The target is a DUF305 domain-containing protein from Pseudomonadota.

Target sequence: MTKPWRPKTHLIGPGLLLLVAAVASGPAPAHEGHHHAAAKAAASVAESGFLAENEAAMTKMMDAMSVPPSGDLDRDFVAMMAPHHGGAIDMAVIYLHHGHNEQLKRLAQEIIVTQQQEIAAMQLALGEPPPPSSAAPTQPSPAAR

Starting binder sequence: MKTIEEKFDVLEEFIEEYEDDYDDDDDEGYSALVQSRAYYRSYLLLKAVSGDPEAAGRYVLRQAKEQAKENPDIKVPEELKELFKDV

Computed backbone of the complex, before any changes:
Amino acid sequence: MTKPWRPKTHLIGPGLLLLVAAVASGPAPAHEGHHHAAAKAAASVAESGFLAENEAAMTKMMDAMSVPPSGDLDRDFVAMMAPHHGGAIDMAVIYLHHGHNEQLKRLAQEIIVTQQQEIAAMQLALGEPPPPSSAAPTQPSPAAR
Amino acid sequence: MKTIEEKFDVLEEFIEEYEDDYDDDDDEGYSALVQSRAYYRSYLLLKAVSGDPEAAGRYVLRQAKEQAKENPDIKVPEELKELFKDV
């Protein structure tokens, strides 16, 4: 059995960007909320927990990305991109706890590992010490591990 | 035990041999390959940025160790566990 796609890990990098795009395209206009609230109420308890944890992770990420300009483009890039990576890591961890698809779980594991190291690399590139070596980032704000 | 660089040489050999032997029906083996490549690439990245192979490798192996300890749902290959056992 041969795999026709001799594929590289390229999909993982673009997959992260696609996740951001999906989030950006996910919010329907507020004017559709009347029926989307009813559809949201039909979501299972498990799905509702997943969505709530994701929303907390997104809020935490956006708060951390909201930094004033430093006057240094390189520092501004890291100041915004590191917490953006943190949000992606949080969402991947949340998926591991709720998800059912084994291939997506494997991808989530790779996202966590790769992006933790990219955060460290960004700090090192600025001449800063990397974050302490630690497990996956802290839980979303409403839950402690 | 092994130096940091020797540990990553072992990881590289694991990746090469497993790519030749993995079974499409083996989800655990596929996960091991994907994770091993992610840690190896991270080591190369941090080594390149820092210029310090020992610090880079130690950092990556400590991350892997903490991940395995704190997240039991994330399956870490036994070969990788052996590499970070003493970091």
């Amino acid at each position: 059995m041969t795999k026709p796609w001799r594929p590289k890990t390229h999909l993982i990098g673009p997959g992260l960007l696609l996740l951001v795009a999906a989030v950006a395209s996910g919010p329907a206009p507020a004017h559709e909320g009347h029926h989307h609230a009813a559809a949201k109420a039909a979501a299972s308890v498990a799905e509702s927990g997943f969505l709530a944890e994701n929303e907390a992770a997104m809020t935490k990420m956006m708060d951390a990305m909201s930094v004033p300009p430093s006057g240094d483009l390189d520092r501004d890039f890291v100041a915004m991109m590191a917490p953006h990576h943190g949000g992606a890591i949080d969402m991947a961890v949340i998926y591991l706890h709720h998800g059912h698809n084994e291939q997506l779980k494997r991808l989530a594991q790779e996202i966590i590992v790769t992006q933790q190291q990219e955060i460290a690399a960004m700090q090192l590139a600025l001449g800063e010490p990397p974050p302490p070596s630690s497990a996956a980032p802290t839980q979303p704000s409403p839950a402690a591990r | 035990m092994k130096t940091i660089e020797e540990k990553f040489d072992v990881l590289e050999e694991f990746i090469e041999e497993y790519e030749d032997d993995y079974d499409d029906d083996d989800d655990e083996g596929y996960s091991a390959l994907v994770q091993s490549r992610a840690y190896y690439r991270s080591y190369l990245l941090l080594k390149a940025v820092s210029g310090d192979p020992e610090a880079a490798g130690r950092y990556v192996l400590r991350q892997a160790k903490e991940q395995a300890k704190e997240n039991p749902d994330i399956k870490v290959p036994e070969e990788l566990k052996e590499l970070f056992k003493d970091v």

All structures and effects on binding are computed, from a model's assessment of each predicted interface, and none is measured.

## Variant 1: position 42

With lysine in place of Ser42 in its second helix, the binder is expected to bind more weakly. Neither version docks in a reliable orientation, so contacts cannot explain the loss. The starting design remains the baseline.

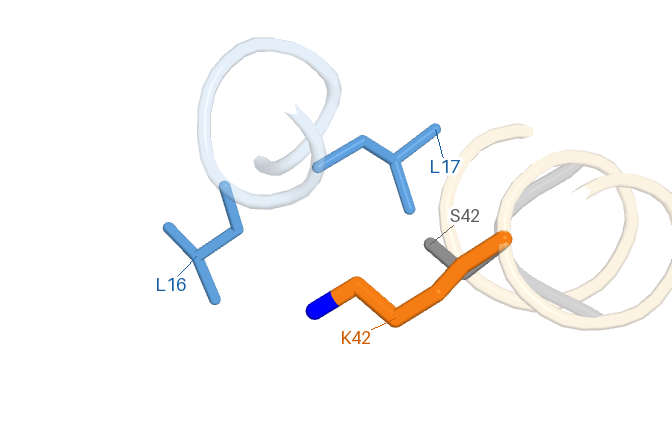
Lysine in place of Ser42 near target Leu16 and Leu17, with the old binder overlaid on the new pose: old side chain gray, new orange, target residues blue. Each close-up shows one of several predicted models, with close polar atoms joined by dashes; only those that persist from model to model count as bonds in the text.

## Variant 2: positions 27 and 46

Proline in place of Asp27 and valine in place of Leu46, both in helix 2, leave predicted binding about the same. The binder's placement is still uncertain, and neither mutation is kept.

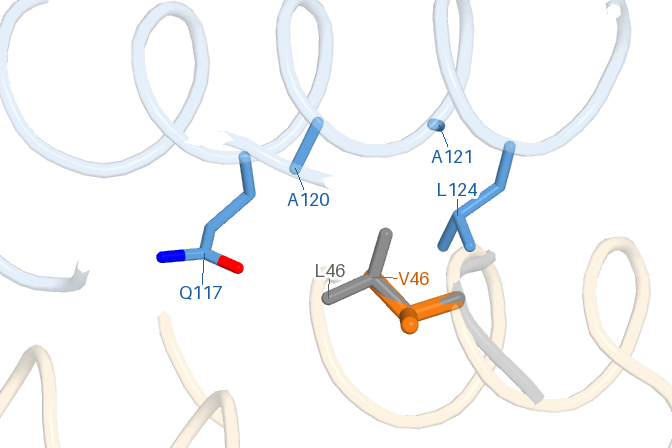
Valine in place of Leu46, with target Gln117, Ala120, Ala121 and Leu124.

## Variant 3: position 63

Serine in place of Gln63, in helix 3, is expected to make a stronger binder. A well-defined complex now emerges, in which Ser63 hydrogen-bonds to the target's Gln117. The shorter side chain may let the helix approach closely while still offering a polar partner. This variant becomes the baseline.

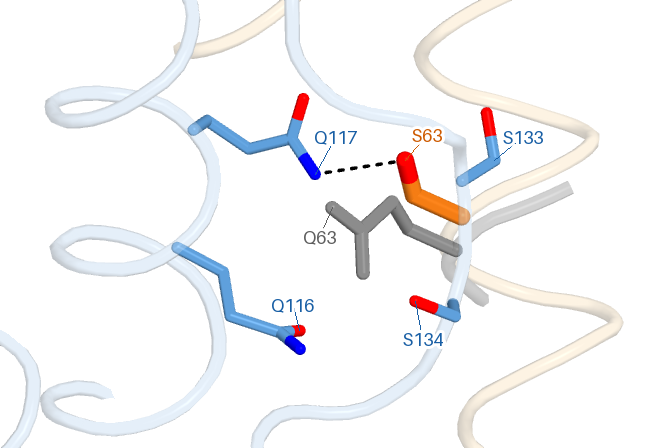
Serine in place of Gln63, with target Gln116, Gln117, Ser133 and Ser134.

## Variant 4: position 34

Leucine in place of Val34, in helix 2, brings no clear change in expected binding. Valine rests against target Glu110, whereas leucine leans on Arg106. The binder's Ser31 loses a hydrogen bond to target Gln109, but its Asp27 no longer lies close to the like charge of target Glu102. These effects may cancel, and valine stays.

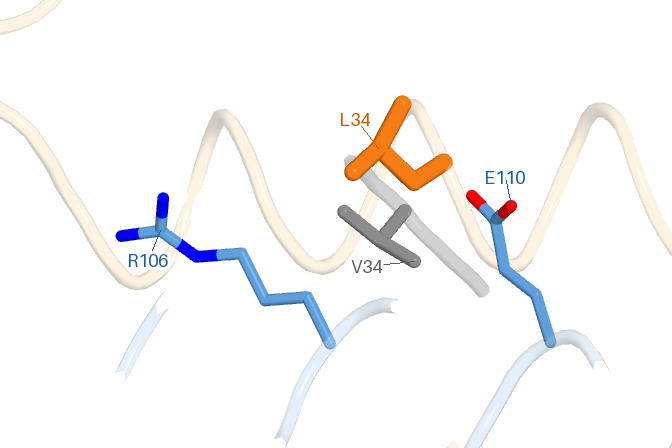
Leucine in place of Val34, with target Arg106 and Glu110.

## Variant 5: position 30

A binder with histidine in place of Tyr30 is expected to match the baseline. Either ring lies against the target's Arg106, consistent with the way flat side chains stack on arginine. Binder Asp27 again moves clear of target Glu102, without evident benefit. Tyrosine is retained.

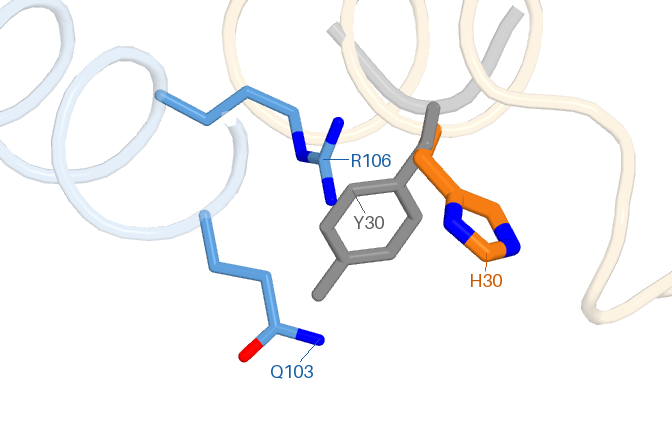
Histidine in place of Tyr30, with target Gln103 and Arg106.

## Variant 6: position 63

Valine in place of Ser63 gives what should be a weaker binder. Valine has no hydroxyl to bond with target Gln117, and the docking becomes uncertain again. Since glutamine also fares worse than serine, the site seems to need a residue both small and polar. Ser63 stays.

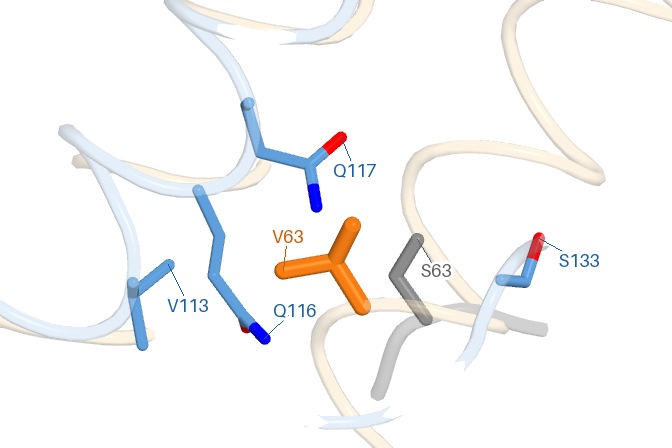
Valine in place of Ser63, overlaid on the earlier pose, with target Val113, Gln116, Gln117 and Ser133.

## Variant 7: position 59

Expected binding falls sharply with valine in place of Tyr59, in helix 3. Tyrosine bridges a target helix and loop, touching Gln117, Ala120, Pro130 and Pro131 and hydrogen-bonding to the Pro131 backbone. Valine has neither the reach nor the hydroxyl, which probably explains why no dependable complex forms. The mutation is dropped.

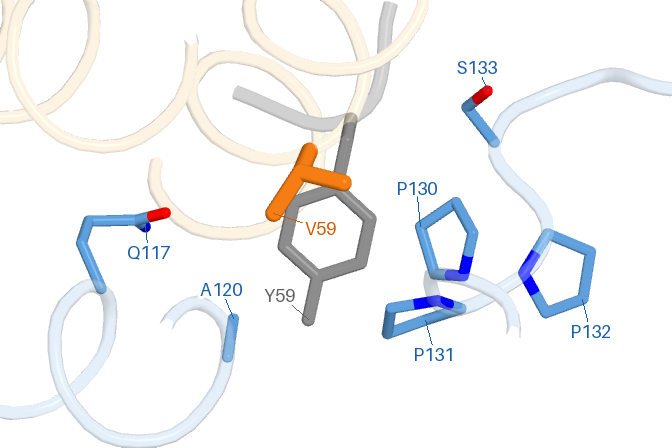
Valine in place of Tyr59, with target Gln117, Ala120 and Pro130 through Ser133.

## Variant 8: position 38

Glutamate in place of Ala38, in helix 2, is expected to yield a much weaker binder. Alanine's methyl group fits against target Val113, while the variant has no settled orientation. A larger, charged group is probably hard to bury there, especially near the target's Glu110. Alanine remains.

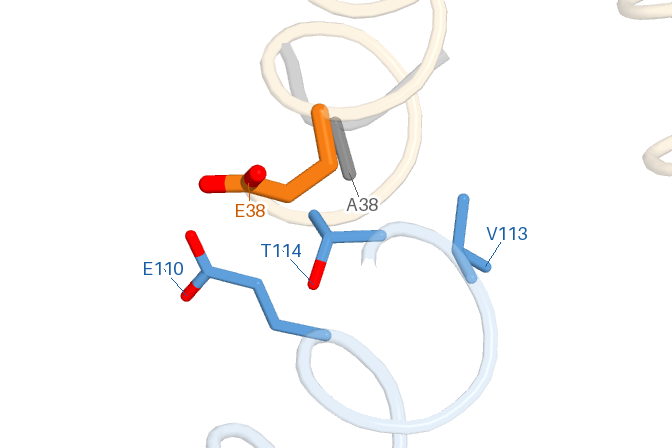
Glutamate in place of Ala38, overlaid on the earlier pose, with target Glu110, Val113 and Thr114.

## Variant 9: position 39

With aspartate in place of Tyr39, a far weaker binder is predicted. Tyrosine also covers target Val113, and a short carboxylate is likely a poor substitute for its ring against that nonpolar surface. The model no longer places the binder reliably, and the baseline stands.

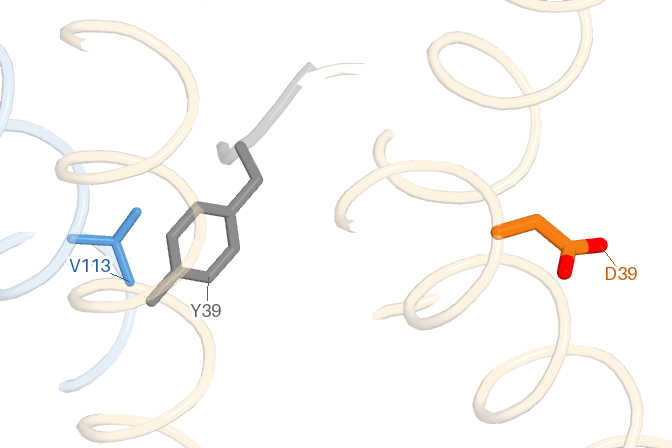
Aspartate in place of Tyr39, overlaid on the earlier pose, with target Val113.

## Variant 10: positions 31 and 67

Leucine in place of Ser31 and asparagine in place of Gln67 together are expected to produce a much stronger binder. In helix 2, position 31 trades its hydrogen bond to target Gln109 for packing against that residue. In helix 3, Gln67 only grazes target Ile112, Gln116 and Ala135, whereas Asn67 sits against Ala135 and Ala136 and hydrogen-bonds to the Ala136 backbone.

The binder also shifts, bringing its Leu46 onto target Leu124 and its Glu66 into a hydrogen bond with the backbone of target Ser134. A better grip on the loop may contribute, but the gain cannot be assigned to either mutation alone. Both enter the baseline.

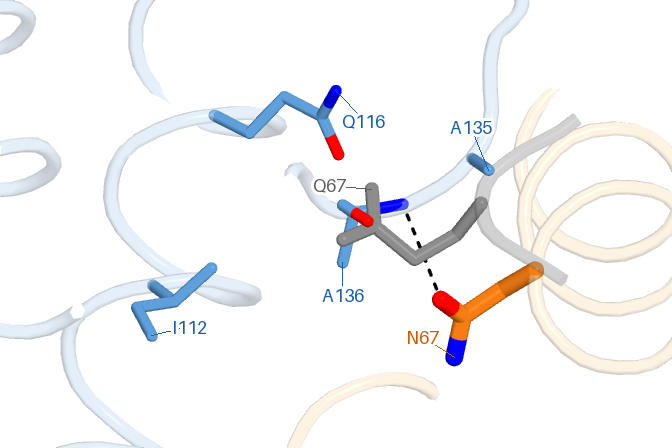
Asparagine in place of Gln67, with target Ile112, Gln116, Ala135 and Ala136.

## Variant 11: position 30

Glutamine in place of Tyr30 greatly weakens expected binding. It still touches target Arg106, but the binder moves: its Leu46, Glu66 and Asn67 lose contacts with target Leu124, Ser134 and Ala136, respectively. Histidine's tolerance in an earlier baseline suggests that a ring here helps steady the whole interface. Tyr30 is kept.

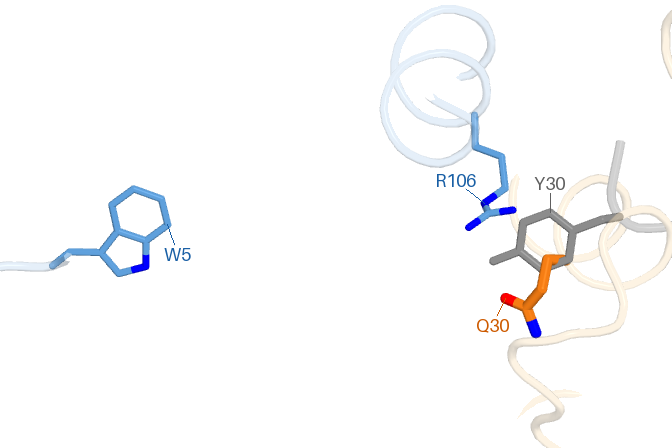
Glutamine in place of Tyr30, with target Trp5 and Arg106.

## Variant 12: positions 38 and 39

The variant with serine in place of Ala38 and lysine in place of Tyr39 is expected to be a far weaker binder. Both original residues pack against target Val113, and with the replacements the docking is unresolved. Added polarity at this hydrophobic spot is a plausible cause, though the two effects cannot be separated. Neither is adopted.

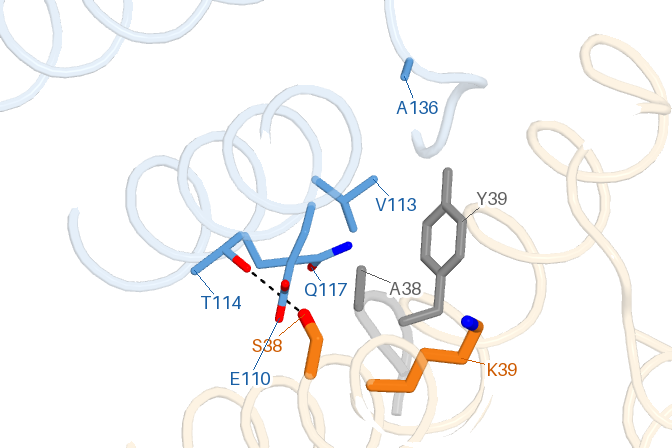
Serine in place of Ala38 and lysine in place of Tyr39, with target Glu110, Val113, Thr114, Gln117 and Ala136.

## Variant 13: position 34

Threonine in place of Val34 should make a stronger binder. In this baseline valine touches target Arg106 and Glu110, while threonine touches only Glu110. A similarly shaped but more polar residue may suit these charged surroundings, although no new hydrogen bond appears to account for the gain. Thr34 joins the baseline.

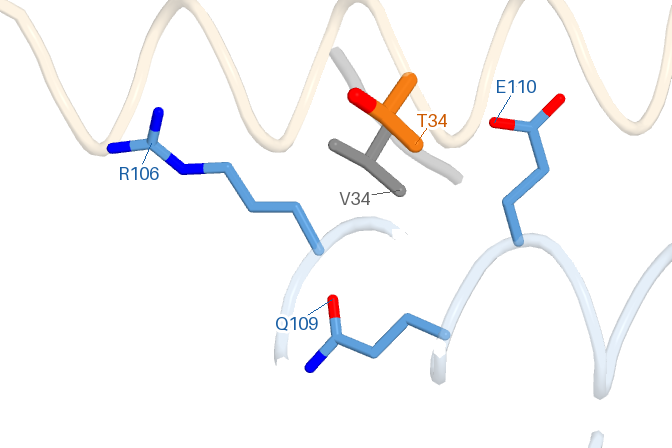
Threonine in place of Val34, with target Arg106, Gln109 and Glu110.

## Variant 14: position 62

A weaker binder is expected from lysine in place of Arg62, in helix 3. Lysine keeps the charge and packs against target Ser133, which arginine merely brushes. However, binder Asn67 loses its packing on target Ala136, perhaps the more valuable contact. Arginine stays.

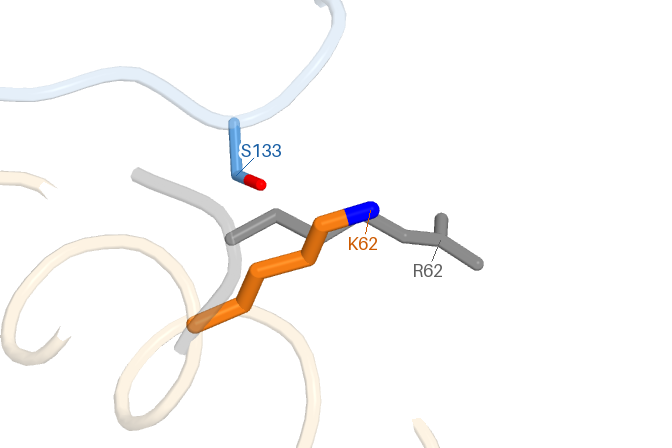
Lysine in place of Arg62, with target Ser133.

## Variant 15: position 55

Methionine in place of Ala55, in helix 3, lowers predicted binding substantially. Alanine has no persistent target contact, whereas methionine reaches Leu124. Meanwhile, binder Thr34 and Asn67 lose their packing on target Glu110 and Ala136, respectively, so the added bulk may disturb the fit elsewhere. The baseline is unchanged.

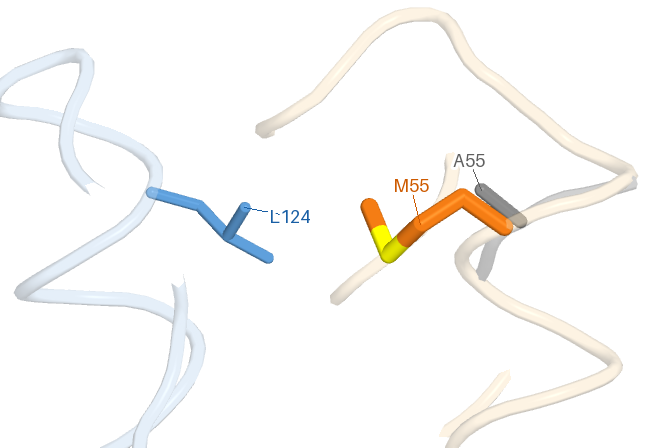
Methionine in place of Ala55, with target Leu124.

## Variant 16: position 35

With leucine in place of Gln35, in helix 2, the design is expected to be a much weaker binder. Glutamine lightly touches target Gln109 and Val113, and leucine only Val113. Binder Leu31 gains contact with target Arg106, while binder Asn67 loses its packing on target Ala135. These modest changes do not readily explain so large a loss. Gln35 is retained.

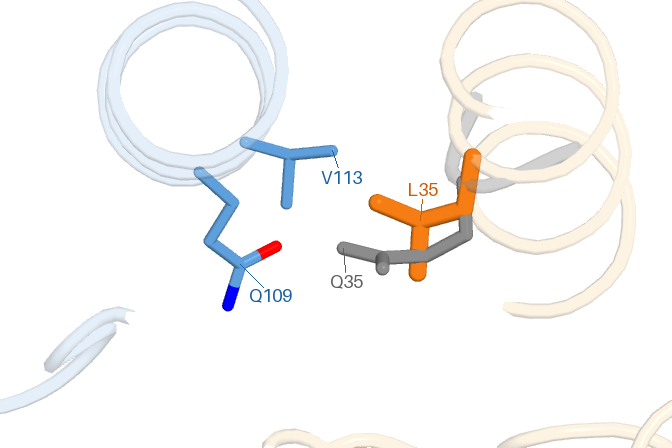
Leucine in place of Gln35, with target Gln109 and Val113.

## What the target favors

The best design is variant 13, which carries Leu31, Thr34, Ser63 and Asn67. It has a confidently modelled interface and is expected to bind far more strongly than the starting design.

Final binder sequence: MKTIEEKFDVLEEFIEEYEDDYDDDDDEGYLALTQSRAYYRSYLLLKAVSGDPEAAGRYVLRSAKENAKENPDIKVPEELKELFKDV

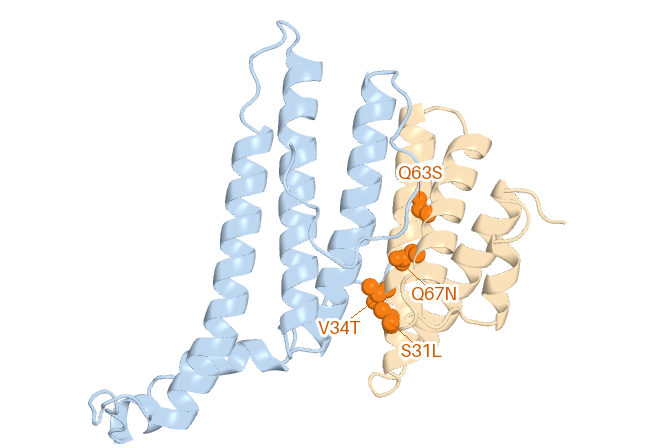
The final complex, with the target pale blue, the binder pale orange and side chains that differ from the start as orange spheres.

The predictions favor a binder that lays helix 2 along the target helix from Arg106 to Leu124. At the charged end, they favor a ring at binder position 30 against Arg106 and a small polar threonine at 34 against Glu110. Binder Asp27 and Arg41 form salt bridges with those same two target residues. In the middle, the target's Val113 suits the small nonpolar Ala38 and aromatic Tyr39. At the far end, binder Leu45, Leu46 and Val49 supply hydrophobic cover for the target patch at Ala121 and Leu124.

On helix 3, the predictions favor a large aromatic with a hydroxyl at 59, bridging target Ala120 and the proline-rich loop, and a small hydrogen-bonding residue at 63 for target Gln117. Polar Glu66 and Asn67 bond to the target's loop backbone at Ser134 and Ala136, though Asn67 is tested only together with Leu31.

The predictions disfavor charge against target Val113, valine at binder position 59 or 63, glutamine at 30, leucine at 35 and bulk at 55. They also warn against gaining a local contact, as lysine does at 62, at the cost of the binder's hold on the target loop.